Designing a nanobody against a Paenibacillus beta strand repeat protein

A tryptophan, the only one in the target, lies in a site otherwise made mostly of aliphatic and small polar residues. The target is a DUF4097 family beta strand repeat-containing protein from Paenibacillus, possibly a single domain of it, and the binder is a nanobody. All structures and binding changes described here are computed, not measured.

Target sequence: MNNDVDVSATSGNVNIQLDEETPDATWMLQSGSGRRSVAVPLQDRNESNRKTEGRTGDGEFEVKLKTSSGNISIK

Starting nanobody: QVQLVESGGGLVQAGGSLRLSCTASGRTSSIKATAWFRQAPGKERDRVSAITTPLDITWYHDSVKGRFTISRDNAKNTVYLQMNSLKPEDTAVYYCAAGESSKLLEAEEYDYWGQGTQVTVSS

Predicted starting complex, target first:
Amino acid sequence: MNNDVDVSATSGNVNIQLDEETPDATWMLQSGSGRRSVAVPLQDRNESNRKTEGRTGDGEFEVKLKTSSGNISIK
Amino acid sequence: QVQLVESGGGLVQAGGSLRLSCTASGRTSSIKATAWFRQAPGKERDRVSAITTPLDITWYHDSVKGRFTISRDNAKNTVYLQMNSLKPEDTAVYYCAAGESSKLLEAEEYDYWGQGTQVTVSS
């Protein structure tokens, strides 16, 4: 199957820890009242008030992270 | 199909630390998410933290953020909950749950449950 990830929460933080290699992923991060903190470089980065989008590597896998009142962190 | 066994609970003074372990056996390759829940006497079961696989996406309840850390060791089929700066209100039975879906929201998203481990934090 694919390695696509779809995480949504109404509250609480969503954290990704990239320990080994940066994946070939297209990132779609959506937060309501929280902050989005992305410590890895994203290609084609697009920021808006509620969304951060971007790509690592080839962008082959889709990673969607959503929280209404929490923070999103990718390290 | 999948069995989960929690360990690491016990009695600890406020400000102390414990590390809970959740070891999975059986058809573990089907697991996409593992979570910790807790239930104090007379209260509803609360979500504590969750982690997905193979990409480590983590979620924390606001009451534990900054104090608890969830992590995963694939070689041992084990998920850990490192609990620091423990408070008496953290006292509860802690349950490990695992699901074949990477949705992290509700207890009904988790297919497998452990029997629980008691954590007691004294002042």

Numbering runs sequentially along each chain, without an antibody scheme. The starting design is the first lead.

1. The nanobody's Ile57, in CDR2, packs against target Val5, Ile16 and Leu65. Mutating Ile57 to Gln is expected to reduce affinity, and the variant is set aside. No reliable pose emerges, probably because an amide suits this hydrophobic patch poorly.

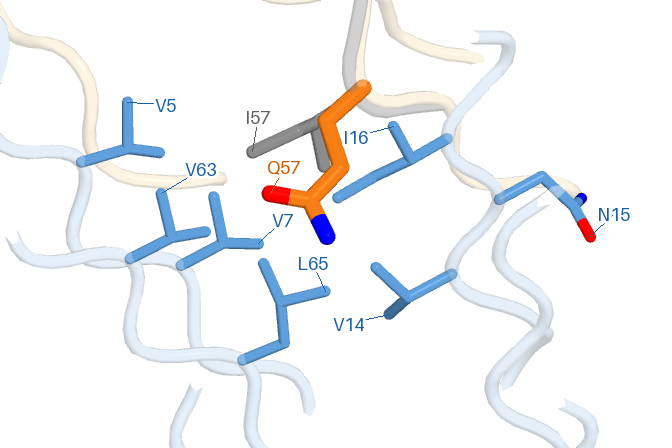
Ile57 to Gln near target Val5, Ile16 and Leu65, with the old side chain gray, the new one orange and target residues blue. Only one of the repeated predictions is pictured each time, with dashes for its possible hydrogen bonds; a bond that most other predictions lack is treated as absent in the text.

2. Trp59 to His in CDR2 is paired with Leu105 to Gln in CDR3. The tryptophan rests on target Ala9 and hydrogen-bonds to the Ser11 backbone, while the leucine covers Ser8 and Ala9. The pair is predicted to be damaging and is dropped. The complex cannot be modelled with confidence, and either mutation could be responsible.

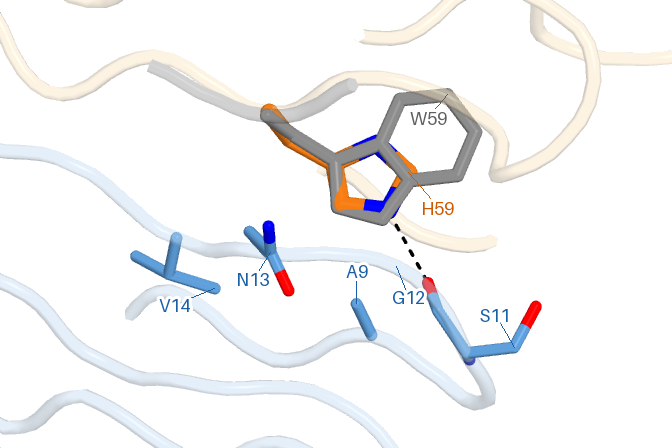
Trp59 to His beside target Ala9, Ser11 and Gly12.

3. Ile57 to Val shortens the side chain on the hydrophobic patch, and Ser102 to Thr alters a CDR3 residue that grazes target Asp6. Predicted binding is improved, making this variant the current lead. Val57 keeps Ile16 and Leu65 and trades Val5 for Val7, while Thr102 hydrogen-bonds to the Asp6 backbone. The nanobody's Leu55 picks up Val5, although its Asp56 loses a backbone bond to Gln17. The smaller valine may let the loop settle differently.

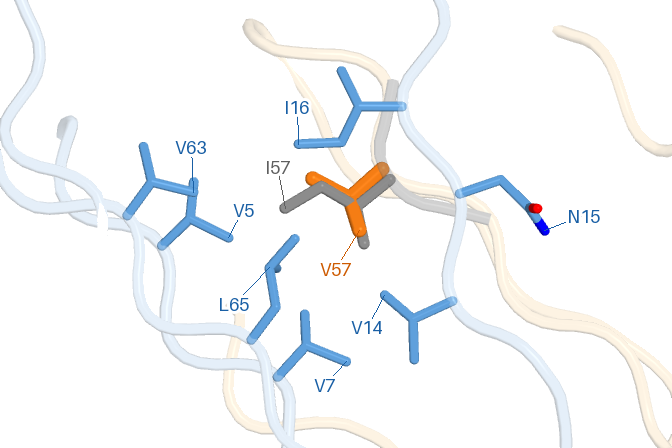
Ile57 to Val among target Val5, Val7, Ile16 and Leu65.

4. Thr102 to Ser reverts the residue bonded to the target's Asp6 backbone. Predicted binding is unchanged, and the lead keeps threonine. Serine makes the same bond, which suggests that Val57 supplied the preceding gain.

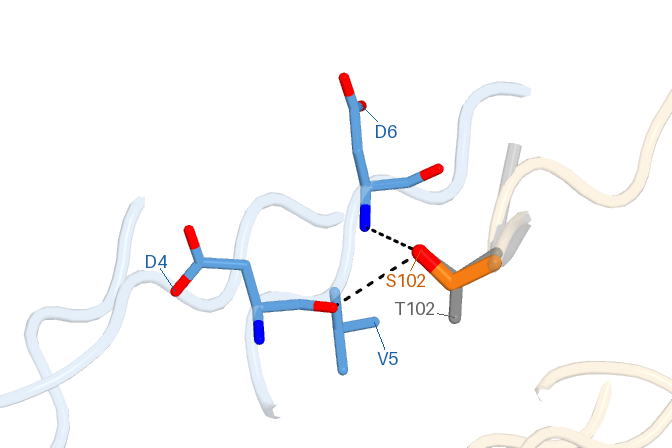
Thr102 to Ser beside target Asp6.

5. Asp56 to Ser and Thr58 to Val are made together in CDR2. The aspartate only brushes target Asn15 through Gln17, whereas the threonine bonds to the Asn15 backbone. The pair is predicted to be tolerated but is not adopted. Ser56 restores the backbone bond to Gln17, and Val58 packs on Asn15 while keeping the backbone pairing. Small gains and losses may cancel.

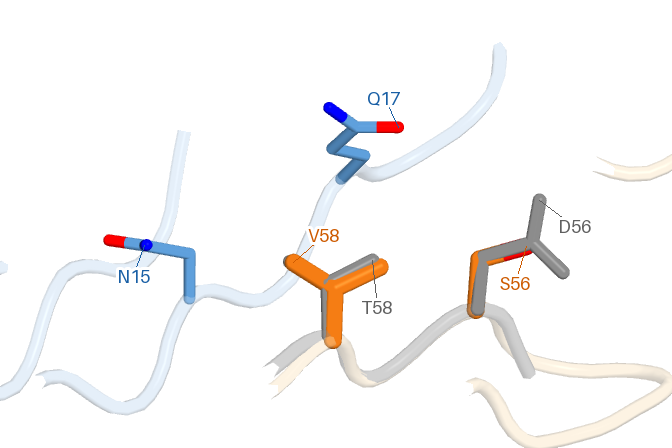
Thr58 to Val and Asp56 to Ser near target Asn15 and Gln17.

6. Leu104 to Pro replaces a CDR3 residue that packs on target Val7. No change in affinity is expected, so leucine stays. Proline makes little contact and Thr102 loses its bond to Asp6, but the nanobody's Leu105 and Glu106 settle on Val7 and Ser8, perhaps compensating.

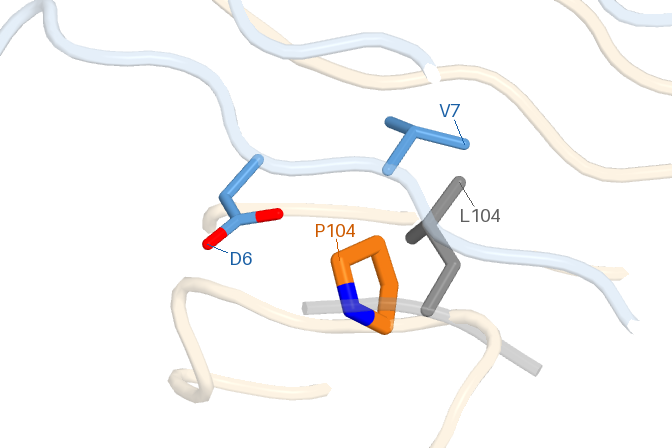
Leu104 to Pro near target Asp6 and Val7.

7. Thr53 to Ser trims a CDR2 residue with no lasting target contact. The mutation is predicted to be tolerated, and the lead stands. Serine also stays clear of the target.

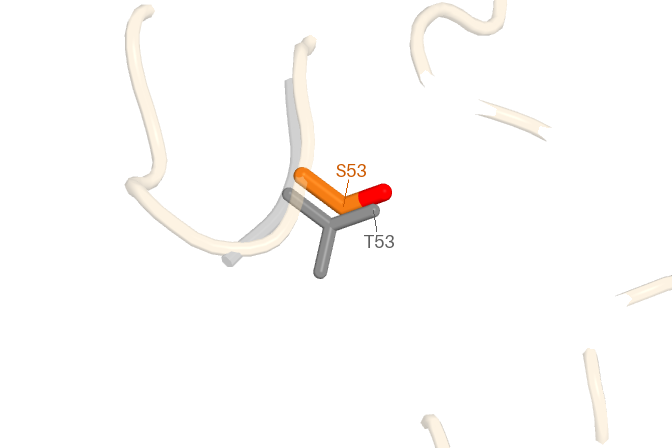
Thr53 to Ser, with no target residue close enough to draw.

8. Thr53 to Ile puts a larger, nonpolar group at the same noncontacting position. Predicted binding is unchanged, and threonine is retained. Isoleucine finds no steady partner either, so this position seems to contribute little.

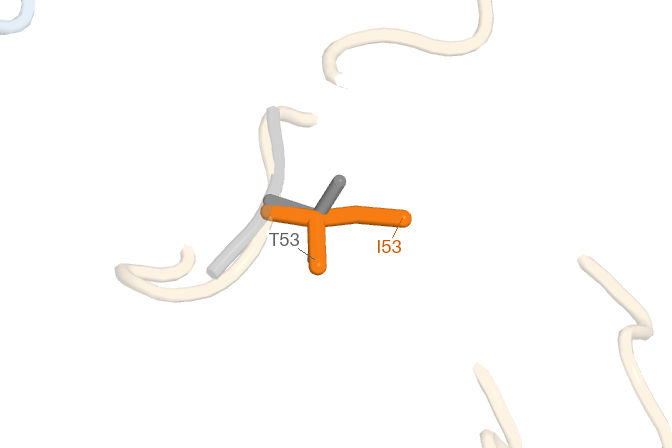
Thr53 to Ile, with no target residue in range.

9. Leu105 to Asp places a charge where leucine rests on target Ala9. This variant is predicted to bind far better and becomes the current lead. Asp105 packs on Ala9 and Thr10 and hydrogen-bonds to both the backbone and side chains of Thr10 and Ser11. The nanobody's Thr102 and Leu104 also gain backbone bonds with Ser8, though Leu55 leaves Ile16. A carboxylate can accept bonds from the loop's amides and hydroxyls, which probably anchors CDR3.

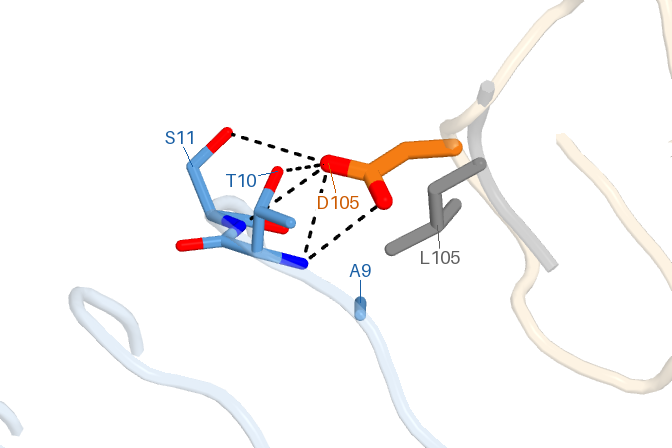
Leu105 to Asp at target Ala9, Thr10 and Ser11.

10. Thr58 to Asn changes a residue that now bonds to target Asn15 through both backbone and side chain. Affinity is expected to stay level, and the mutation is not kept. Asn58 retains only the backbone pairing. The loss may be offset as the nanobody's Arg47 bonds to Thr10 and Leu55 returns to Ile16.

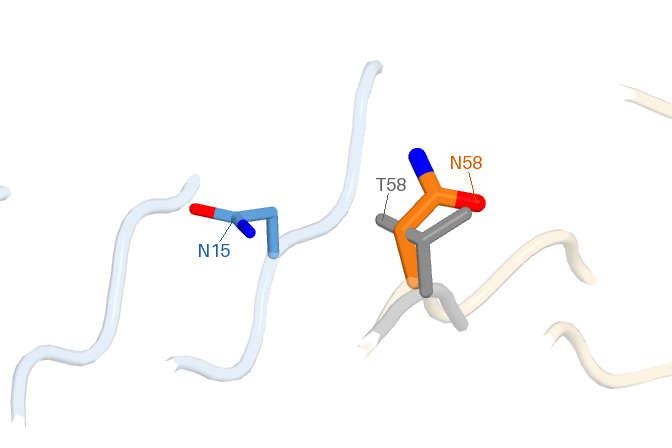
Thr58 to Asn opposite target Asn15.

11. Thr58 to Gln offers a longer amide at the same contact with target Asn15. The mutation is predicted to be advantageous and joins the lead. Gln58 preserves the backbone pairing and packs on Asn15, so its extra reach may cover that residue better.

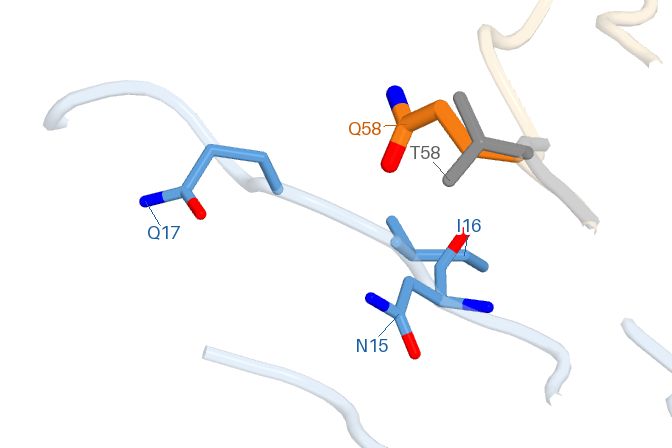
Thr58 to Gln near target Asn15, Ile16 and Gln17.

12. Thr52 to Arg lengthens a CDR2 residue that scarcely reaches target Val7. It is expected to enhance affinity and is carried forward. Arg52 packs on Val7, and the nanobody's Pro54 gains Asn3 and Val5, while Thr102 gives up Asp6 and Val7. Added packing is a plausible reason, as no salt bridge appears.

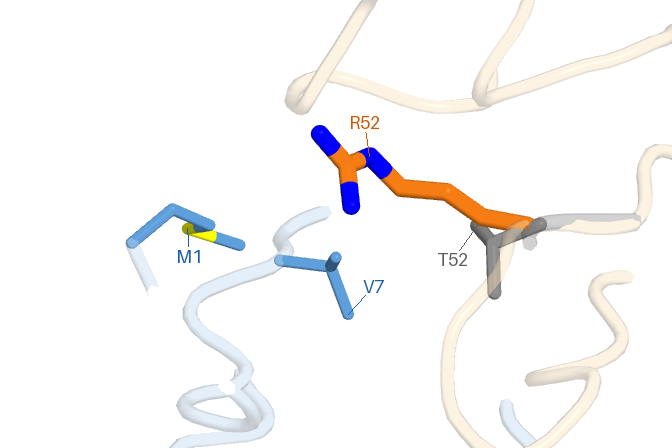
Thr52 to Arg near target Met1 and Val7.

13. Arg52 to Glu is combined with Trp59 to Ile. The arginine lies on target Val7, and the tryptophan spans Ala9, Ser11 and Gly12, bonding to the Ser11 backbone. Predicted binding is sharply reduced, and both mutations are discarded. Glu52 still packs on Val7, but Ile59 holds only Gly12. The nanobody's Pro54 also loses Val5, and Thr102 exchanges its bond to Ser8 for one to Asp6. Losing the indole is a likely cause, though the charge reversal may contribute.

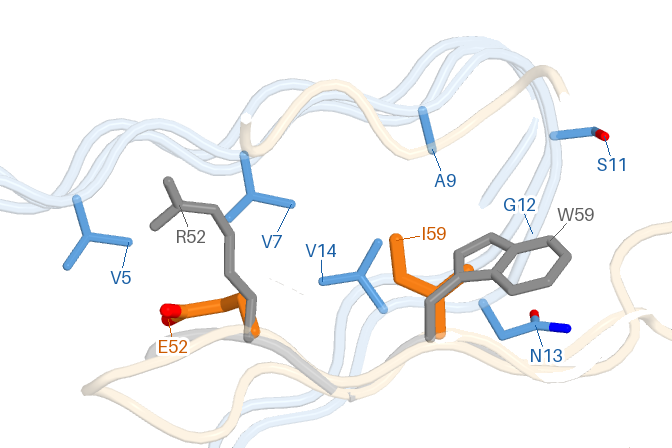
Trp59 to Ile and Arg52 to Glu near target Val7, Ala9, Ser11 and Gly12.

14. Lys103 to Tyr alters a CDR3 residue in only glancing contact with target Ser8. The variant is predicted to bind much worse, so lysine stays. No dependable pose is found, and the lysine's slight contact does not explain why.

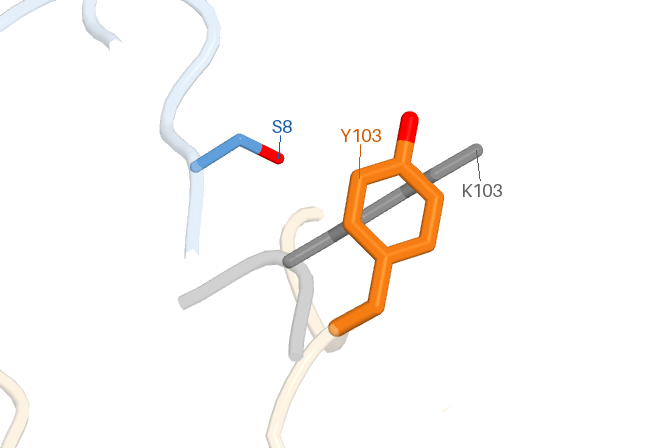
Lys103 to Tyr near target Ser8.

15. Gln58 to Leu removes an amide from a residue that packs on and hydrogen-bonds to target Asn15. This is predicted to be severely damaging and is rejected. The pose becomes uncertain. Since valine was tolerated here in an earlier background, leucine's shape may matter as much as the lost polarity.

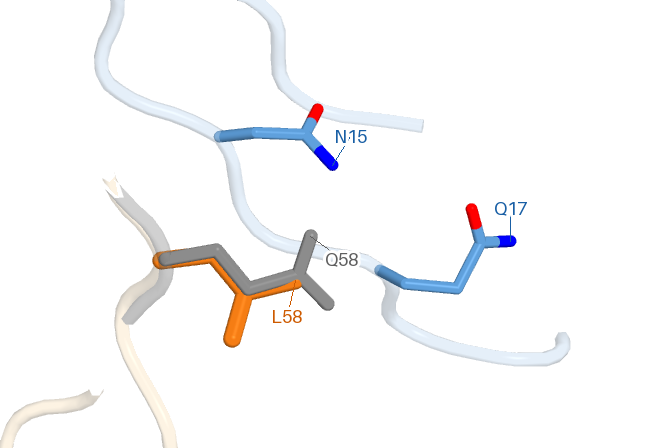
Gln58 to Leu near target Asn15 and Gln17.

16. Val57 to Ser puts a hydroxyl where valine packs on target Ile16 and Leu65. A large reduction in affinity is expected, and the lead keeps valine. As with glutamine, no convincing complex forms, suggesting that this patch needs a nonpolar partner.

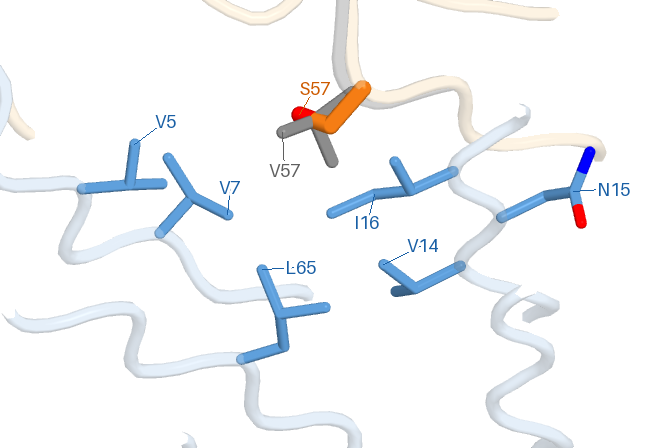
Val57 to Ser near target Ile16 and Leu65.

The best design is variant 12, which carries Arg52, Val57, Gln58, Thr102 and Asp105. Its interface is modelled confidently, and it is predicted to bind far better than the starting nanobody.

Final nanobody: QVQLVESGGGLVQAGGSLRLSCTASGRTSSIKATAWFRQAPGKERDRVSAIRTPLDVQWYHDSVKGRFTISRDNAKNTVYLQMNSLKPEDTAVYYCAAGESTKLDEAEEYDYWGQGTQVTVSS

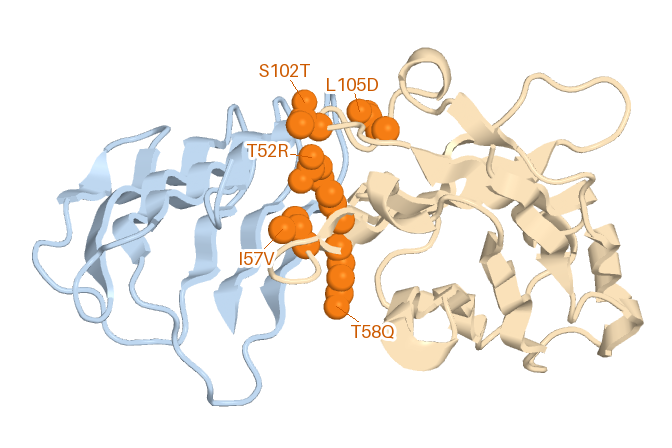
The final complex, with the target pale blue, the nanobody pale orange and side chains that differ from the start as orange spheres.

The predictions favor a binder that pairs its backbone with target Ser8, Asn13 and Asn15, and matches its side chains to a hydrophobic patch and a polar loop. On the patch formed by target Val5, Val7, Ile16 and Leu65, they favor a compact aliphatic residue at nanobody position 57, with Arg52 adding packing on Val7. At the target's Ala9 to Gly12 segment, they favor aspartate at 105 and probably tryptophan at 59, although the latter is never mutated alone. Glutamine at 58 best suits target Asn15, while position 53 accepts serine or isoleucine and position 102 accepts serine. The choices predicted to harm binding are polar residues at 57, leucine at 58, tyrosine at 103, and both double mutations that remove Trp59.